The site posed a problem of mixed chemistry: a binder had to cover aromatic and aliphatic side chains on the target's strands while accommodating the acidic and polar loops around them. The target was a Maribacter protein containing a transcription elongation factor GreA/GreB C-terminal domain.

Target sequence: MGLFKKRGAMKYGNLIFGKDNFVMVKYYLETNETIEDYTHQDTLKALKKNMLRCQLVETDEIPPDVVQIYSTVTVRSKSGWEETFDLVPPYEQNIKNDKISVISSLGAKIVGLSAGDTLQYGLPGNIVRLRIEKVAQSKKRVKLNTPKETFEKILSNRKKNLLTLNT

The starting design, a 79-residue minibinder: MRYRPDDVELYVKIALKIAKVALKSASSPSSLERVRRSLSSVSVIMYEGIPDPEALAEFSAAFLKLLRRIERRLREVRR

Folding the sequences together gives this model.
């Protein structure tokens, strides 16, 4: 009985992002090409919304079981399928080598979640429930290849947007 | 580009792998039919969403192999 999480509950209540990961994910979301896949579009919209209310922490304060860019993630389906992949920046995506973009339809559903969390993945007519079984962190850090002014602007815009939403 | 073809390929890859595993554990006509229905959804997305003909050929070959296994299993359990 105590072994199963409630449906839809996140371990930490919200997504968790380190500041570097937050800025770079927002940057990728804003500079990505237009996507005509409506399910993928909806996933990216949901990520943007959930990032507004995320727990934003210093990079060294991220819990070790939270999915970040460069995490190695193991997911499992109800049917028993299990897969391990690396979460990577969009320009490093390589599906054949199990490197999945953070803004892909799967990556955007898992970034900021924790081990034990569940998600729904797929397209209408074929939606599966996945559970995050393991998260292993890498020593790699996402490269901040944006100007410092862009970094601060993204953090400042989040603060402004969060304040507006709460008023 | 209107969408990212490799993201559709990711979806198809995962869906086919899940169906393959589900087929190994399916034993009843109803469970086999559920796997077959999930593959029907995948086929539409695969043929409409993968523009590269070599990738499409590889995914369609894998899809047809699974479909033939399911049809064989359905004949066996209905005997």
């Amino acid at each position: 009985m105590g072994l199963f999480k409630k449906r839809g509950a996140m371990k930490y209540g919200n997504l968790i992002f380190g500041k570097d990961n937050f800025v770079m994910v927002k940057y990728y979301l804003e500079t990505n090409e237009t996507i005509e896949d409506y399910t993928h579009q909806d996933t990216l919209k949901a990520l943007k919304k959930n990032m507004l209310r995320c727990q934003l922490v210093e990079t060294d304060e991220i819990p070790p079981d939270v999915v970040q860019i460069y995490s190695t993630v193991t997911v499992r389906s109800k049917s028993g399928w299990e897969e391990t992949f690396d979460l990577v920046p969009p320009y490093e995506q390589n599906i054949k080598n199990d490197k999945i973009s953070v803004i892909s339809s799967l990556g955007a559903k898992i970034v900021g979640l924790s081990a034990g969390d569940t998600l729904q993945y797929g397209l209408p007519g074929n939606i599966v429930r996945l559970r995050i079984e393991k998260v292993a962190q890498s020593k790699k850090r996402v490269k901040l290849n944006t100007p410092k002014e862009t970094f601060e602007k993204i953090l400042s815009n989040r603060k402004k947007n969060l304040l507006t939403l709460n008023t | 580009m209107r969408y990212r073809p490799d993201d559709v390929e990711l979806y198809v890859k995962i869906a086919l792998k899940i169906a393959k595993v589900a087929l190994k554990s399916a034993s009843s006509p109803s469970s086999l039919e559920r796997v077959r229905r999930s593959l029907s959804s995948v086929s539409v997305i695969m043929y409409e969403g993968i523009p590269d003909p070599e990738a499409l050929a590889e995914f369609s070959a894998a899809f047809l192999k699974l479909l033939r296994r399911i049809e064989r299993r359905l004949r066996e359990v209905r005997r």

All structures were modeled, so every effect on binding is a prediction rather than a measurement.

Step 1, I14V in binder helix 1, was likely detrimental to binding relative to the start. Isoleucine had rested against target W81 and Y121, whereas valine gave no reliable bound structure. The shorter side chain may have filled the space between these rings less well.

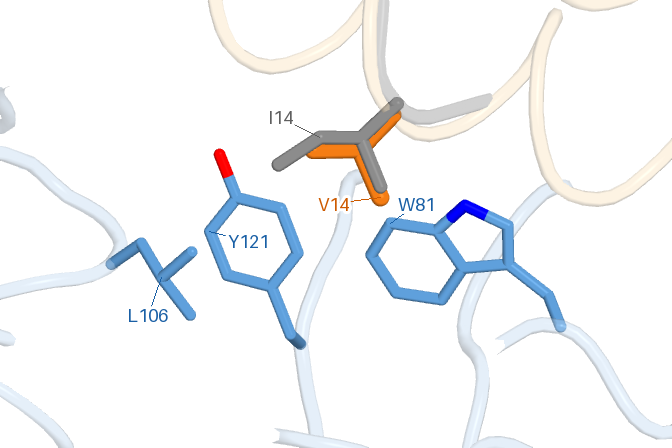
I14V beside target W81, L106 and Y121, with the old side chain gray, the new one orange and target residues blue. Here and below, any dashes link polar atoms that lie close in one sampled model; the text counts only contacts that most of the models share.

In step 2, predicted binding with R2H and S41H held. In the binder's opening loop, H2 traded a salt bridge to target E36 for backbone hydrogen bonds to E36 and D37. In helix 2, H41 lost a hydrogen bond to target G125, while binder S38 gained one to target N126. These exchanges may have canceled out, and neither edit was kept.

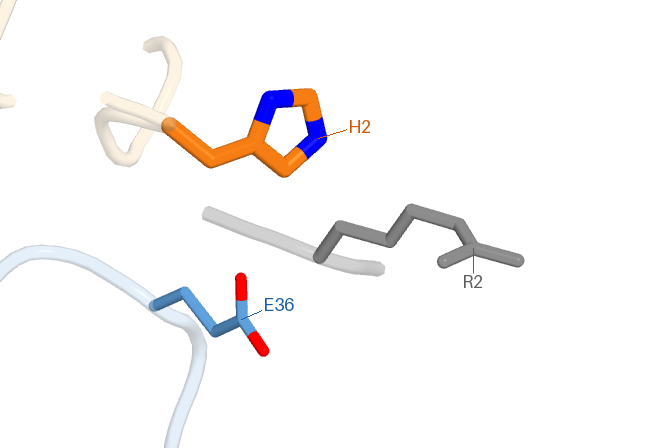
R2H near target E36, with the old binder overlaid on the new pose.

Step 3, I18V in helix 1, left modeled binding essentially unchanged. Valine lost target S77 but still met W81 and V128, which apparently sufficed. The starting design stayed in place.

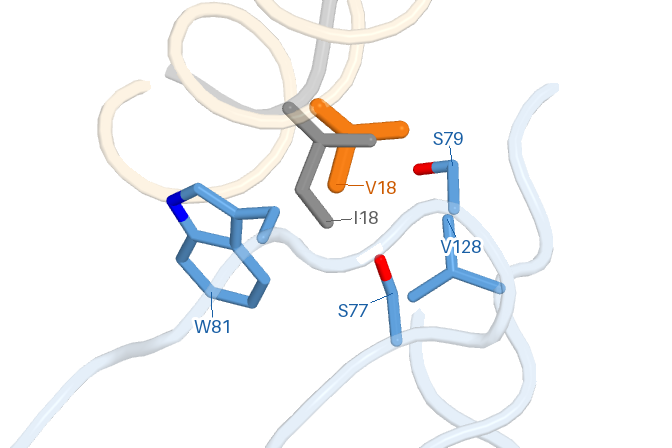
I18V among target S77, S79, W81 and V128.

Step 4, R2K with S30E, was likely neutral for binding and was not adopted. Lysine only grazed target E36, and binder position 30, in helix 2, made no lasting contact before or after. The lost salt bridge again seemed dispensable.

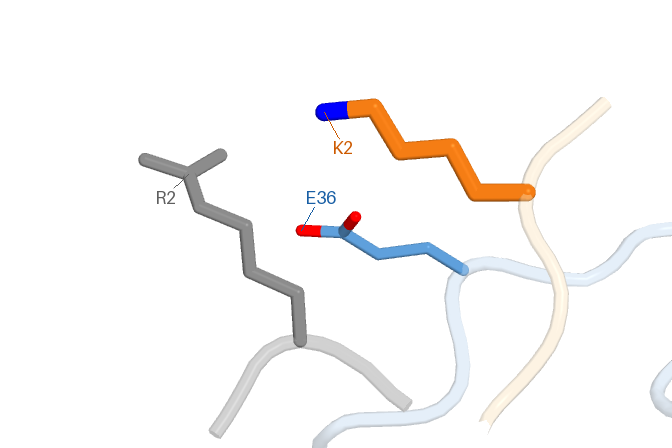
R2K and target E36, with the old binder superimposed on the new pose.

In step 5, predicted binding with R2S and L10A worsened, and no dependable complex emerged. Binder L10, in helix 1, had nestled against target I95 and I100. Since position 2 had tolerated other changes, lost hydrophobic bulk at position 10 was the likelier cause, though the edits were not separated.

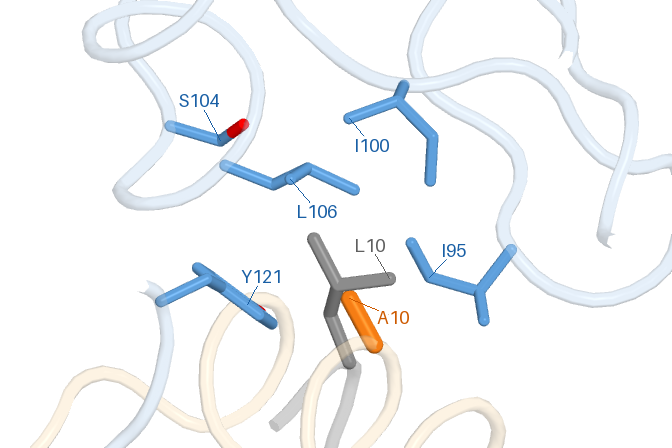
L10A with target I95, I100, L106 and Y121.

Step 6, K13R with I18V, strengthened predicted binding and became the best design so far. In helix 1, R13 kept lysine's salt bridge to target D98 and hydrogen bond to the I95 backbone, and added a bridge to E83. V18 lay against target S77 and W81. Because I18V alone had been neutral, the gain probably came from arginine, whose broad charged group can span two carboxylates.

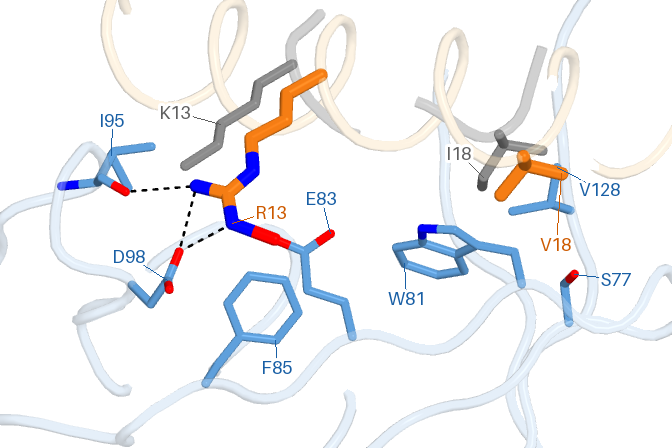
K13R and I18V with target S77, W81, E83, I95 and D98.

Step 7, A15E in helix 1, was likely very detrimental to binding. Alanine had only brushed target N126, and with glutamate the binder could not be placed reliably. There may have been too little room for a large, charged side chain.

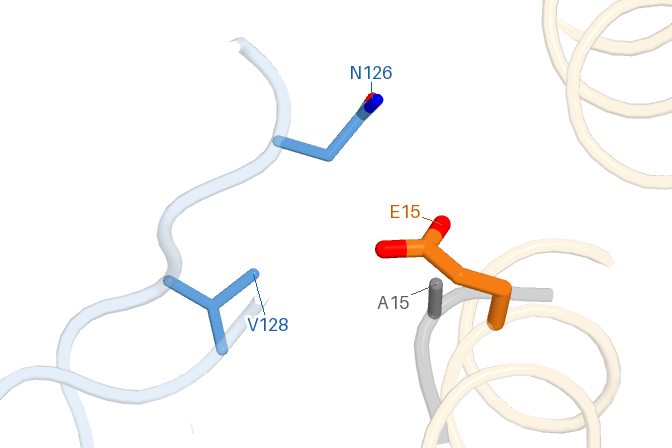
A15E beside target N126 and V128.

In step 8, computed binding with R2V and R4Y held. These loop positions gave up their contacts with target I35, E36 and D37, while binder V18 reached target V128 and binder S38 bonded to target N126. The gains may have offset the losses, and the pair was not kept.

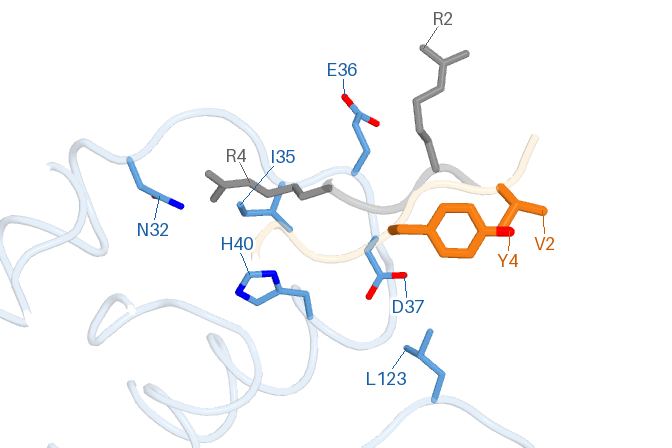
R2V and R4Y near target N32, I35, E36 and D37.

Step 9, I14V with S41H, weakened predicted binding. V14 retained target W81 and Y121 but no longer reached F85, and H41 lost the hydrogen bond to target G125. Valine alone had hurt in step 1, making it the stronger suspect.

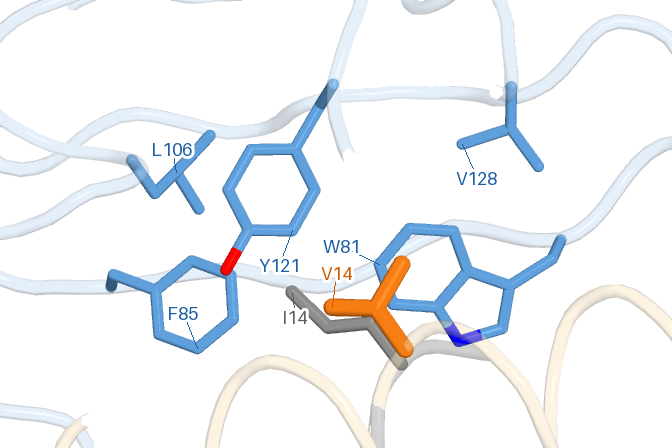
I14V among target W81, F85 and Y121.

Step 10, D6A in helix 1, was likely highly beneficial for binding and was carried forward. Aspartate had hydrogen-bonded to target Q93, while alanine settled against I95. Nonpolar contact, together with less negative charge facing an acidic site, plausibly outweighed the lost bond.

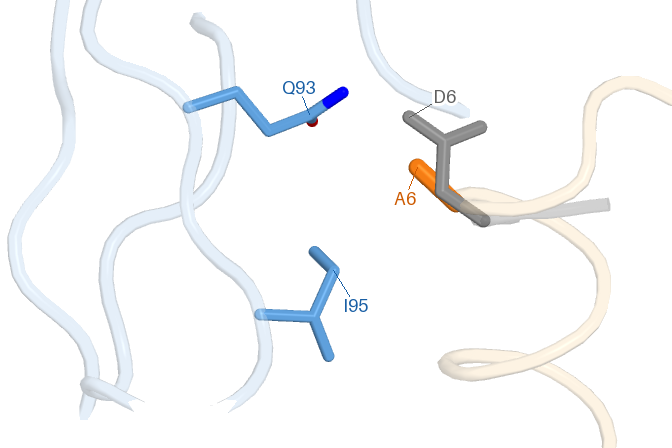
D6A with target Q93 and I95.

In step 11, predicted binding with R4N and R13K worsened sharply. Binder R4 had hydrogen-bonded to target N32 and the E33 backbone, and R13 had bridged target E83 and D98. The shorter replacements may have been unable to sustain these networks, but without a trustworthy complex the blame could not be divided.

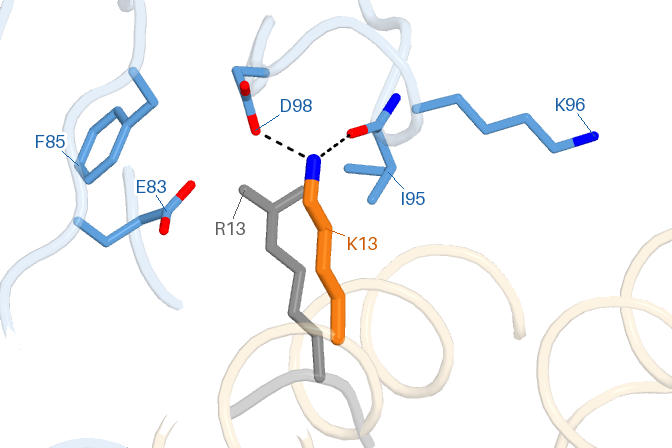
R13K near target E83, F85, I95 and D98.

Step 12, V21A with S25Q in helix 1, weakened modeled binding. Valine had pressed against target S79 and W81, which alanine scarcely reached, and Q25 added only a glancing contact with S79. Reduced cover of the tryptophan was a possible cause, though neither edit was tested alone.

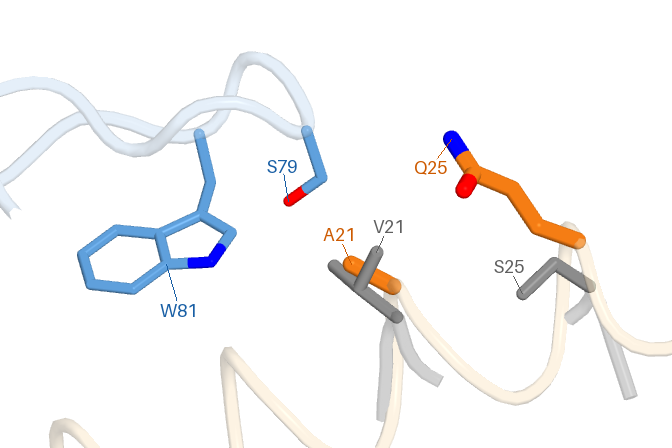
V21A and S25Q beside target S79 and W81.

Step 13, Y11F with V18I, was likely strongly detrimental to binding. In helix 1, F11 stayed against target Y121, G122 and L123 but lost tyrosine's hydrogen bond to D37 and its contact with S105. I18 added target S77 and W81 to its contacts. As isoleucine and valine had been interchangeable in step 3, suspicion fell on leaving a bulky ring without its hydroxyl beside polar groups.

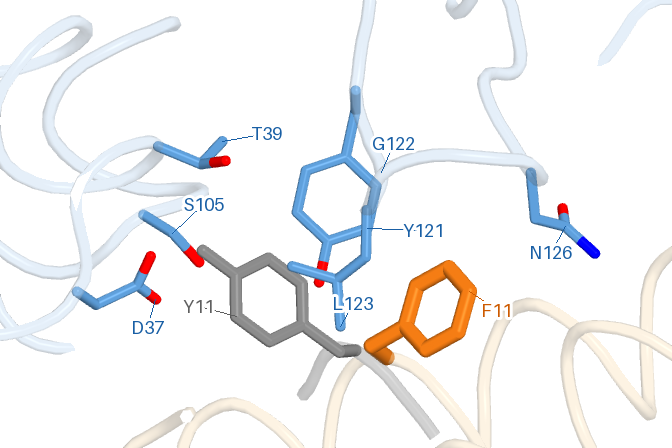
Y11F among target D37, S105, Y121, G122 and L123.

In step 14, predicted binding with A22D worsened. This helix 1 position, previously without a stable contact, gained a hydrogen bond to target S79. However, binder A6 lost target I95, and binder Y11 lost its bond to target D37. The new bond perhaps failed to repay those losses and the cost of stripping water from a carboxylate.

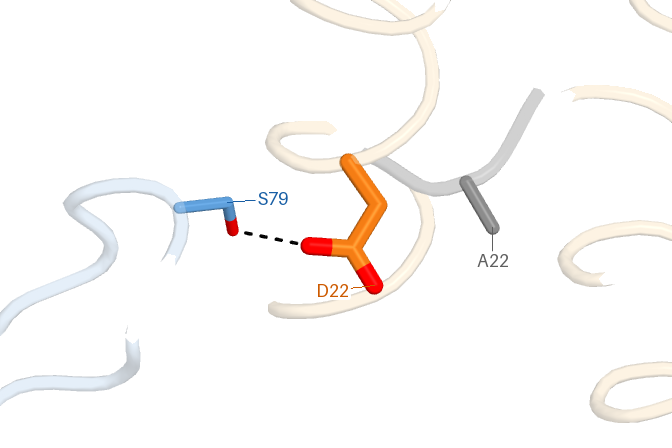
A22D next to target S79.

Step 15, D7A in helix 1, greatly weakened predicted binding. Aspartate had hydrogen-bonded to both the backbone and side chain of target S105. A methyl group can do neither, and no convincing bound arrangement remained, suggesting that D7 was a polar anchor.

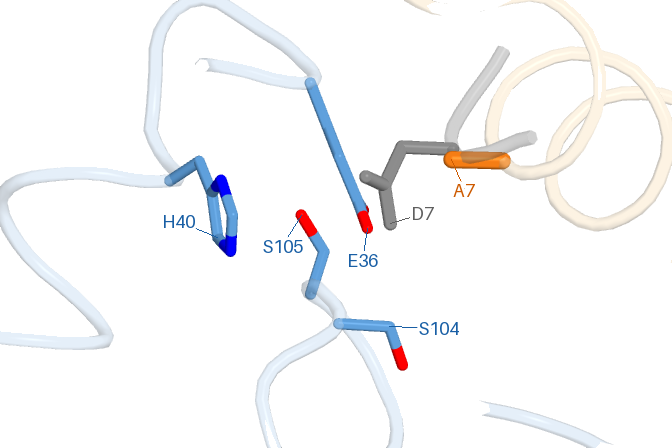
D7A with target E36, H40, S104 and S105.

Step 16, R4N alone, was likely detrimental to binding. Asparagine let go of target N32, E33 and I35 and merely skimmed Q93. Tyrosine had been tolerated here in step 8, so the value of R4 may have depended on hydrogen bonds it lacked in that earlier design. The steeper drop in step 11 implied that R13K had done additional harm.

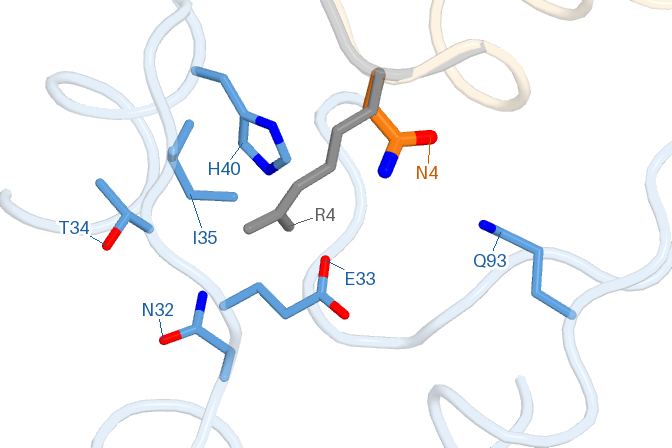
R4N near target N32, E33, I35 and Q93.

In step 17, predicted binding with Y11G and K17G improved, and both were kept. G11 gave up the ring's contacts and formed a backbone hydrogen bond to target Y121. G17, also in helix 1, lost the salt bridge to target E83 and most contact with W81. Elsewhere, binder Y3, L10 and V21 gained target P124, L106 and G80, respectively. Less bulk may have let the helix sit closer, but glycine usually destabilizes helices, and the contacts neither fully explained the gain nor singled out one edit.

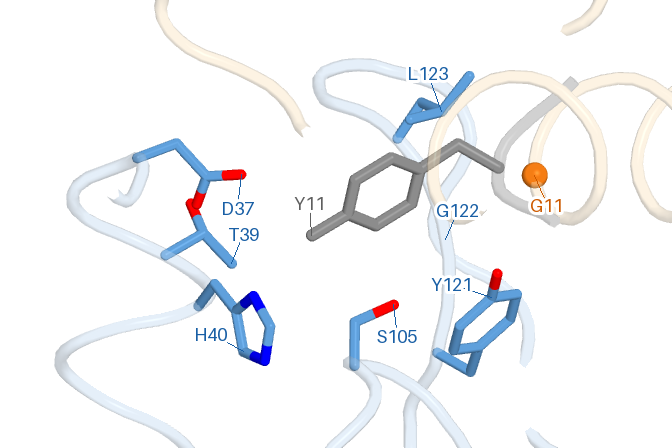
Y11G among target D37, S105, Y121, G122 and L123.

This was the best design overall, carrying D6A, Y11G, K13R, K17G and I18V, and it was predicted to bind far better than the start.

Final sequence: MRYRPADVELGVRIALGVAKVALKSASSPSSLERVRRSLSSVSVIMYEGIPDPEALAEFSAAFLKLLRRIERRLREVRR

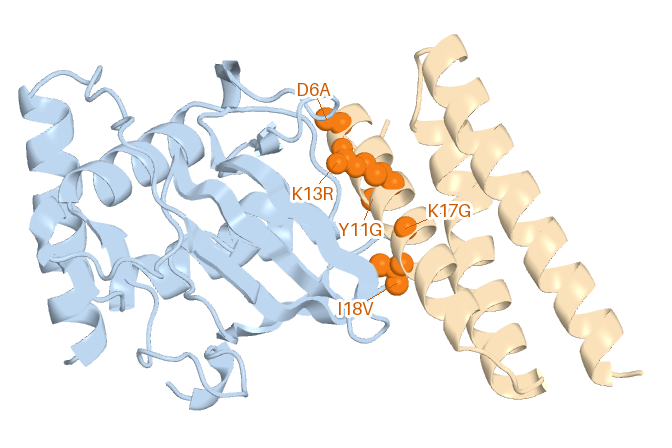
The final complex, with the target pale blue, the binder pale orange and side chains that differ from the start as orange spheres.

The predictions favored an interface carried by binder helix 1, with two polar anchors: aspartate at 7 for target H40 and S105, and arginine at 13 for target E83 and D98. Around these they favored a nonpolar stripe, with alanine at 6 and leucine at 10 against target I95, isoleucine at 14 against target W81 and Y121, and valine at 18 and 21 on target W81. Isoleucine had also served at 18, and the preferences at 10 and 21 rested on paired edits. Glycines at 11 and 17 were favored together but never tested apart. In helix 2, binder S38, S41, V42 and I45 covered the target loop from L123 to N126, while binder position 2 appeared permissive.

The predictions argued against trimming binder positions 10, 14 or 21, removing the carboxylate at 7, or placing acids at 6, 15 or 22. They also disfavored asparagine at 4, lysine at 13 and, less certainly, phenylalanine at 11.